The biotin carboxyl carrier protein subunit of acetyl-CoA carboxylase from Peptoniphilaceae posed a problem of mixed chemistry. At the site studied here, its strands and loops placed methionine, leucine, isoleucine and proline side chains beside arginines and exposed backbone groups. A binder had to cover the nonpolar surface without depriving the neighbouring polar groups of hydrogen bonds.

The target sequence was: MILRAPLPGKILRLCFKSGEEVKKGDVLCILESMKMEISISAPIGGVLQWKVDEGAVVMRGEIITAVNPR

The starting binder, a nanobody of 118 residues, was: EVQLVESGGGLVQPGRSLTLSCAASGFTVSDYIMGWYRQAPGKQRELVAAIIQSSTNYADSVKGRFTISRDNAKNSIYLQMNSLRPEDTALYYCARIGSLYDQDEEVWGQGTQVTVSS

Folding the sequences together gives this model.
Amino acid sequence: MILRAPLPGKILRLCFKSGEEVKKGDVLCILESMKMEISISAPIGGVLQWKVDEGAVVMRGEIITAVNPR
Amino acid sequence: EVQLVESGGGLVQPGRSLTLSCAASGFTVSDYIMGWYRQAPGKQRELVAAIIQSSTNYADSVKGRFTISRDNAKNSIYLQMNSLRPEDTALYYCARIGSLYDQDEEVWGQGTQVTVSS
């Protein structure tokens, strides 16, 4: 499952490393947008693979990560 | 047709409460990041509250006073505004801000006026 940046902004923090298993509801990263810190959580459990680095500036709709069910 | 229709604005005294409603049609609100913006005369539009998945986020100026919520059965979002202050006076907009899954366009409502005055 591919996740995209819902707003343009900056990735403040990646809360997991690529290859780690996450559970539905785990906070995956913090996106700073429009003076707000937005938590993006896993919609399903699976193995996380980042497509962006911490500190990246992202556009709205840019792919940020994949969560692949085992 | 994708539409957002706000309601619930009005004139209220400081310290009172209002609930704003936003009915969505043409899409499912739970699939998107939804939010409330406001724009006071002579100021830039600012994001007040957003709801994404199970998480809510607020501007510092409204934390503890405003609550965003979503009712999936009514395909609607709400803004509960408590302890209103004159500086909360603005035109309030409901918005479909973005999606985690695709690149759909932003959608805006027409706005509902909230005026906080003695």

All structures and binding outcomes described here came from computation, and none was measured in an experiment. Residues were numbered sequentially along each chain, without an antibody numbering scheme.

In the starting model, the nanobody's third complementarity-determining region (CDR3) lay along target residues L3 to L7 and reached I40, P43, R60 and G61. CDR1 met the target's P6, CDR2 followed its strand from M36 to S41, and framework residues covered its M34 and M36. Each candidate carried one replacement and was compared with the working design, the highest-ranked sequence up to that point.

## Candidate 1: E105A

The CDR3 replacement E105A ranked lower and was not kept. The glutamate had only grazed target R60, yet with alanine the complex could not be modelled confidently. Opposite charges attract without close packing, so a lost attraction to the arginine was a possible cause.

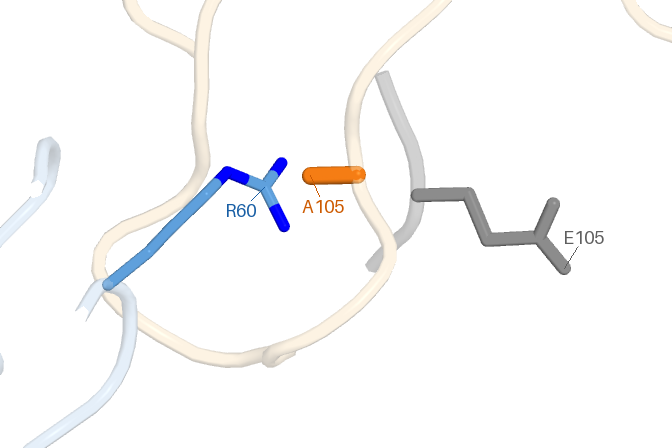
E105A is laid onto the earlier design's pose near target R60, with the old side chain gray, the new one orange and the target blue. In every panel, a dashed line is a polar contact in that particular model; the text counts only contacts that most of the models share.

## Candidate 2: D104E

D104E, also in CDR3, left predicted affinity about the same, and aspartate was retained. The backbone of D104 had formed a hydrogen bond to target R60, whereas E104 made only marginal contact with it. The conserved negative charge may have mattered more than that particular bond.

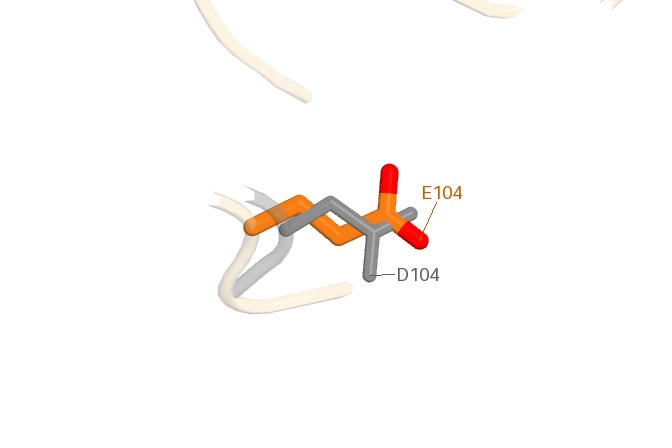
D104E is shown with no target residue close enough to be drawn.

## Candidate 3: D104W

At the same position, D104W was predicted to destabilize the complex and was discarded. Aspartate had supported a backbone hydrogen bond to target R60, but tryptophan gave no reliable pose. Set beside the tolerated glutamate, this suggested a cost from lost charge, added bulk or both.

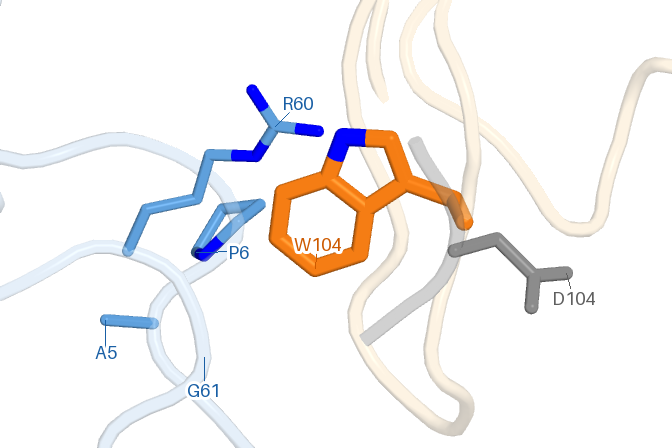
D104W is shown with target A5, P6, R60 and G61.

## Candidate 4: D102S

Predicted affinity was higher with D102S in CDR3, and this candidate became the working design. Aspartate had lain at the edge of contact with target R4, and serine lightly touched both R4 and G61. These faint contacts did not explain the gain, although they showed that an acid near an arginine was not automatically favored.

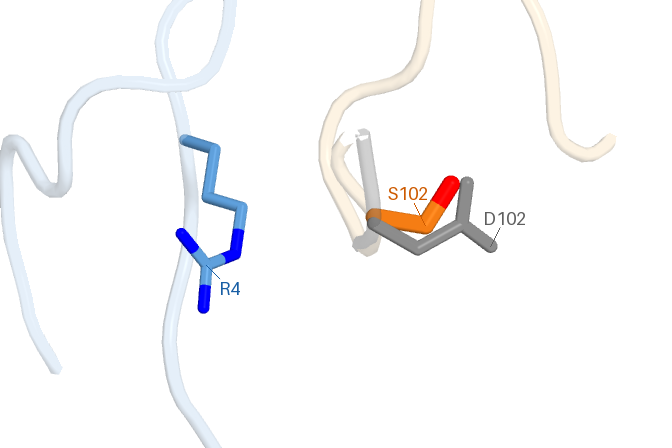
D102S is shown beside target R4.

## Candidate 5: N57S

N57S in CDR2 ranked far higher and was carried forward with S102. Like asparagine, serine rested against target M36, but it also formed a hydrogen bond to the backbone of target E37. Elsewhere, binder I33 gained packing against target I38. The shorter side chain probably placed its hydroxyl at a suitable distance from the strand, satisfying a backbone group that asparagine had not engaged.

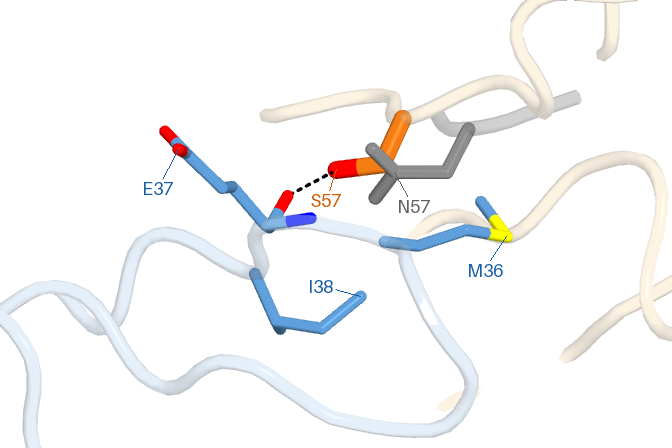
N57S is shown along target M36, E37 and I38.

## Candidate 6: Q53I

With Q53I in CDR2, predicted affinity was lower, so glutamine stayed. It had both packed against target S41 and hydrogen-bonded to that residue's backbone. Isoleucine packed against target S41 and P43, but its side chain could form no such bond.

The surrounding contacts also changed. Binder S55 and S57 gained hydrogen bonds to target S41 and the S39 backbone, respectively, and binder Y101 reached target M1. Meanwhile, binder I33 lost its packing with target L7 and I38, as did binder I52 with target P6. The losses apparently outweighed the gains.

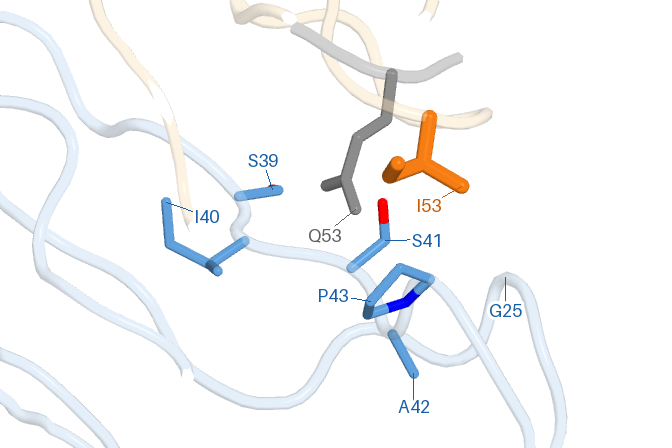
Q53I is shown with target G25 and the stretch from S39 to P43.

## Candidate 7: A50W

A50W in CDR2 was predicted to destabilize the complex greatly and was dropped. Alanine had scarcely reached target M36 and I38, while tryptophan pressed against both, as well as L7, S33 and M34. However, packing was lost between binder I33 and target I38, and between binder L47 and target M34. The indole probably crowded a space that neighbouring side chains already served well.

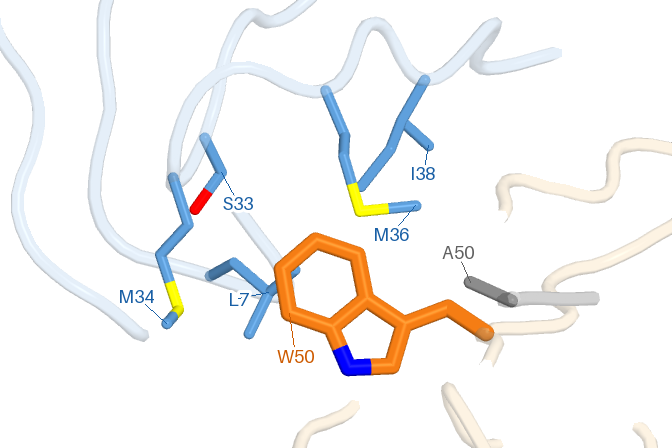
A50W is shown among target L7, S33, M34, M36 and I38.

## Candidate 8: I97Y

The candidate carrying I97Y in CDR3 ranked far lower, leaving the working design unchanged. Isoleucine had combined packing against target L7 with a hydrogen bond from its own backbone to target R60. Tyrosine kept only the packing, and binder Q103 no longer lay against target R4. Accommodating the larger ring may have displaced the loop.

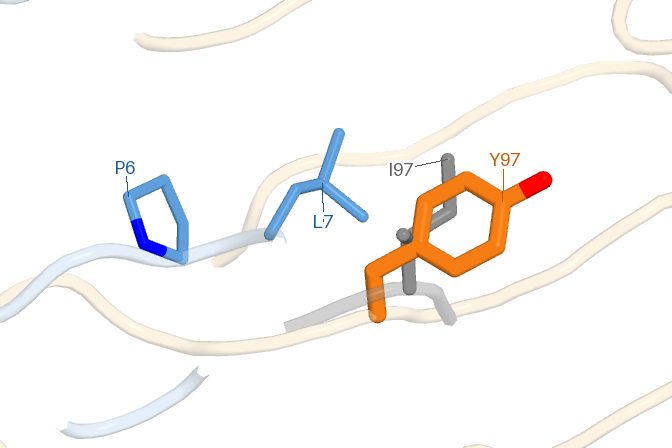
I97Y is shown next to target P6 and L7.

## Candidate 9: L100T

Predicted affinity was far lower for L100T in CDR3, which was set aside. Leucine had covered target P6 and I40 while its backbone paired with that of target R4. No dependable pose emerged for threonine, whose shorter, partly polar side chain was presumably unable to span the same nonpolar patch.

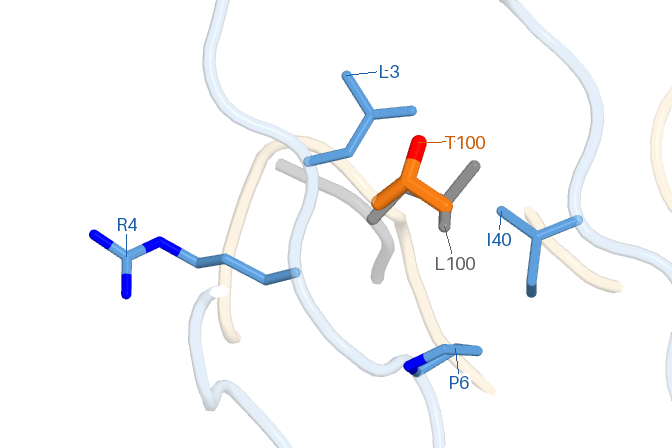
L100T is shown with target L3, R4, P6 and I40.

## Candidate 10: Q103D

Q103D in CDR3 ranked about level with the working design and was not adopted. Glutamine had packed against target R4 and G61, whereas aspartate only brushed those residues and R60. Attraction to the arginines may have offset the reduced packing, or that packing may have contributed little.

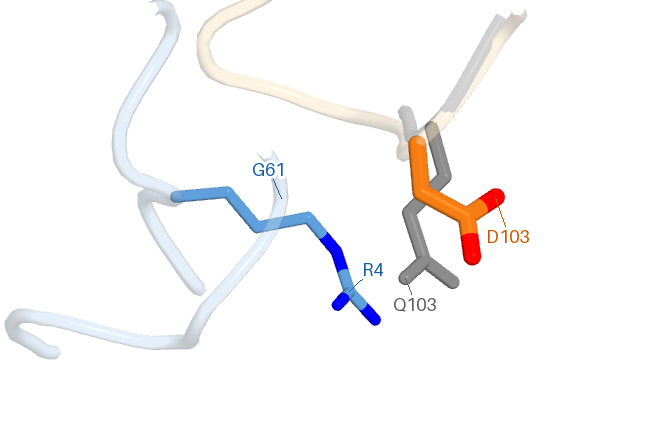
Q103D is shown near target R4 and G61.

## Candidate 11: S102D

Restoring the original CDR3 aspartate through S102D lowered predicted affinity, and serine remained. Both residues made only slight contact with target R4, although binder I33 lost its packing against target I38 in the variant. The local contacts again offered no explanation, but the preference for serine now held with either asparagine or serine at binder position 57.

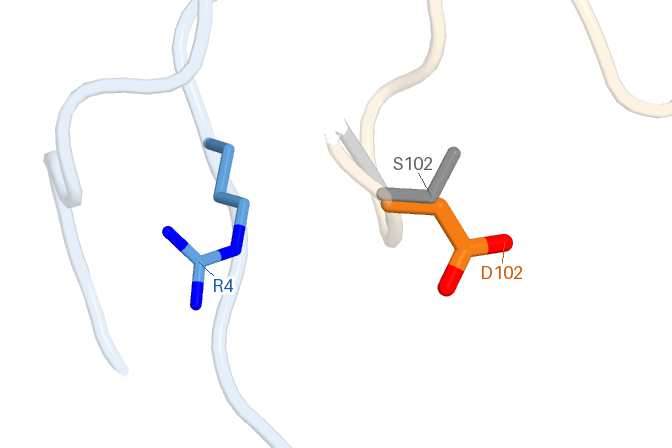
S102D is shown beside target R4.

## Candidate 12: L100Q

L100Q in CDR3 ranked far lower and was not retained. Glutamine preserved the backbone pairing with target R4 but gave up leucine's packing against target P6 and I40. It formed a hydrogen bond to the backbone of target S41, while binder Q53 lost its own bond there. Nonpolar contact was thus sacrificed for a mere exchange of polar partners. Together with the threonine result, this pointed to a need for a hydrophobic side chain.

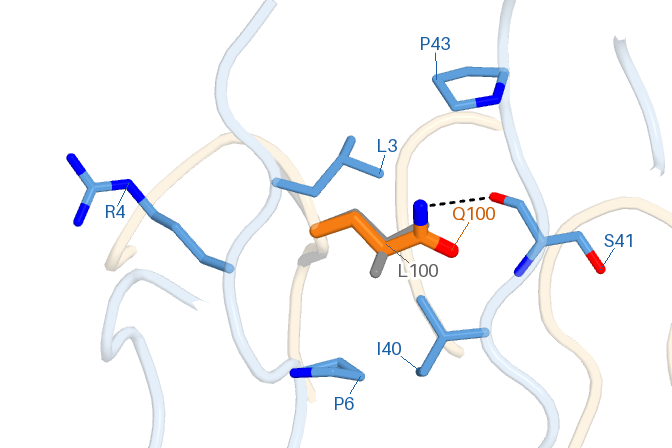
L100Q is shown with target L3, R4, P6, I40, S41 and P43.

## Candidate 13: I97E

I97E in CDR3 gave a much lower predicted affinity, so isoleucine was kept. Glutamate maintained both the packing against target L7 and the backbone hydrogen bond to target R60, and binder G98 even gained a backbone pairing with target P6. The contacts alone therefore did not account for the result. One plausible cost was the removal of water from a carboxylate placed against leucine.

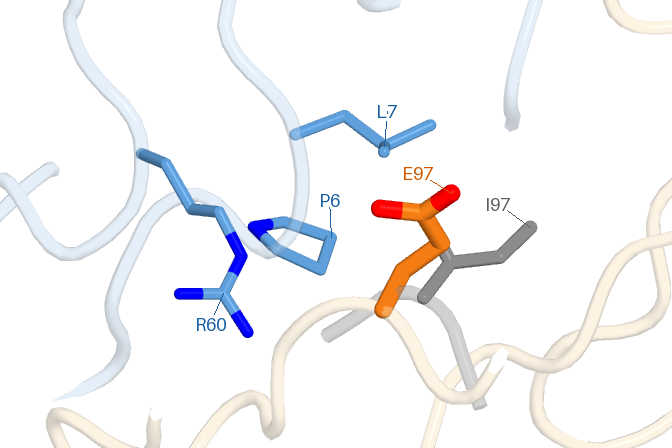
I97E is shown with target P6, L7 and R60.

## Candidate 14: I33L

The CDR1 replacement I33L was predicted to stabilize the complex and entered the working design. Isoleucine had packed against target P6, L7 and I38, whereas leucine engaged only P6 and L7. Since the gain came with less extensive contact, its cause was unclear. Moving the branch point away from the backbone may have allowed a more relaxed fit with similar hydrophobicity.

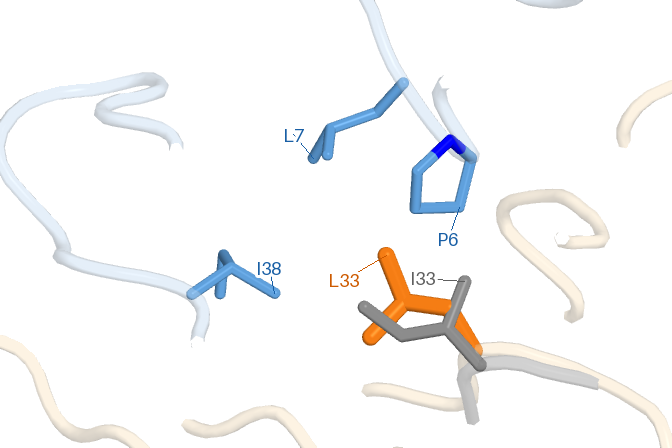
I33L is shown with target P6, L7 and I38.

## Candidate 15: S99L

With S99L in CDR3, the candidate ranked far lower and was discarded. Serine had skimmed target R4, A5 and P6, and leucine made similarly faint contact with R4 and P6. Binder Y101 gained packing against target M1, while binder I52 lost it against target P6. A small residue may have been needed to preserve the shape of the loop, though the direct contacts revealed little.

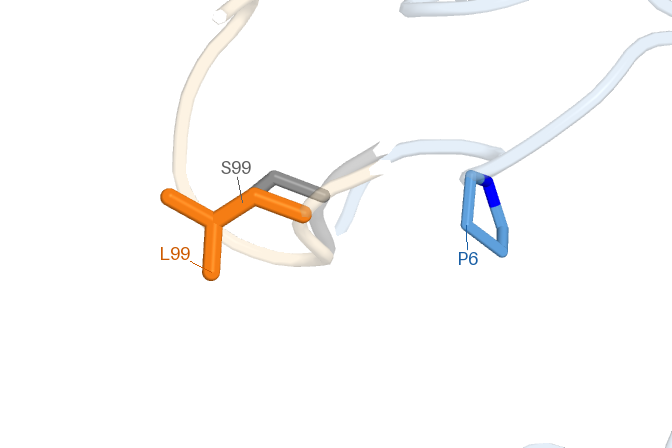
S99L is shown next to target P6.

## Candidate 16: A50E

A large destabilization of the complex was predicted for A50E in CDR2, and alanine stayed. Alanine had only approached target M36 and I38, whereas glutamate packed against I38. Binder Y37 and I97 lost their packing with target M34 and L7, respectively. A charge probably suited these nonpolar surroundings poorly, and the similar outcome with tryptophan suggested that size was also limiting.

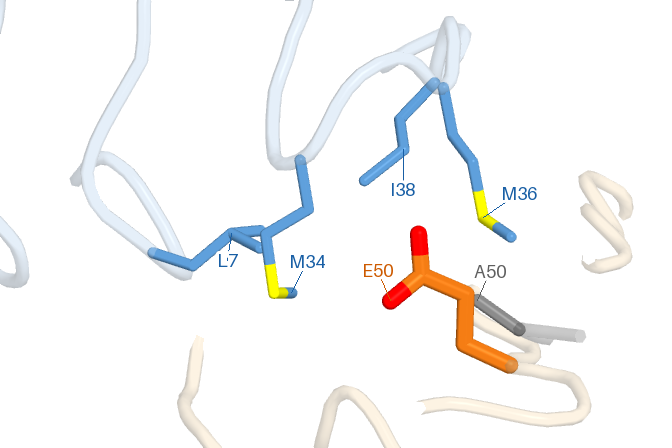
A50E is shown among target L7, M34, M36 and I38.

## Candidate 17: Y58L

Predicted affinity was essentially unchanged by Y58L in CDR2, and the working design kept tyrosine. Both side chains were on the fringe of contact with target M36, so the aromatic ring appeared to add little to this interface.

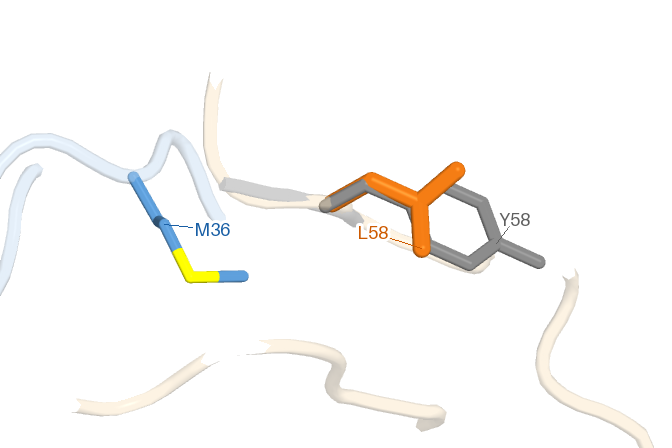
Y58L is shown near target M36.

## The resulting design and the preferences of the site

The best design overall carried I33L/N57S/D102S. It ranked far higher than the starting nanobody, and its interface was predicted with confidence.

Its sequence was: EVQLVESGGGLVQPGRSLTLSCAASGFTVSDYLMGWYRQAPGKQRELVAAIIQSSTSYADSVKGRFTISRDNAKNSIYLQMNSLRPEDTALYYCARIGSLYSQDEEVWGQGTQVTVSS

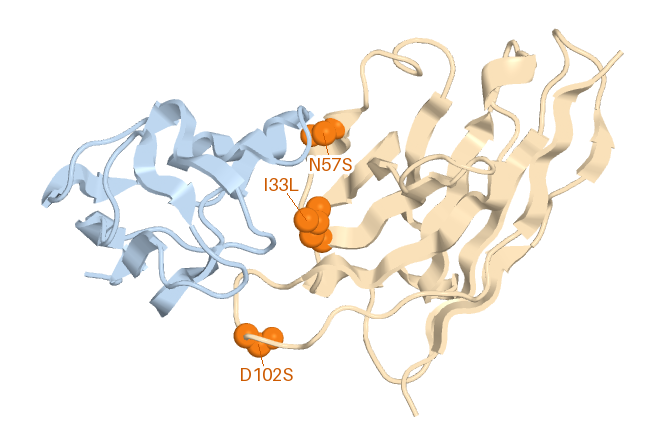
The whole final complex is shown with the target pale blue, the binder pale orange and the side chains of I33L/N57S/D102S as orange spheres.

The predictions favored medium-sized aliphatic side chains over the target's nonpolar surface: binder L33 against P6 and L7, I97 against L7, and L100 against P6 and I40. Binder Y37 and L47 covered the target's methionines at 34 and 36 between them, I52 met target P6, and Y101 met target L3 and P43, although these binder positions were never varied.

Along the target's strand, the models preferred polar side chains able to reach the backbone, with binder S57 bonding to target E37 and binder Q53 to target S41. The CDR3 backbone supplied further hydrogen bonds to target R4 and R60. In that loop, acidic residues were favored at 104 and 105, but serine was preferred to aspartate at 102. Binder positions 58 and 103 each tolerated the one alternative tried.

The largest predicted penalties came from enlarging binder A50 or S99, placing an aromatic ring or a negative charge at 97, and making 100 polar. Several of these replacements created new contacts and still ranked far lower. The predictions therefore favored a binder that kept 50 and 99 small, kept 33, 97 and 100 aliphatic, and offered hydrogen bonds where the target's backbone was within reach.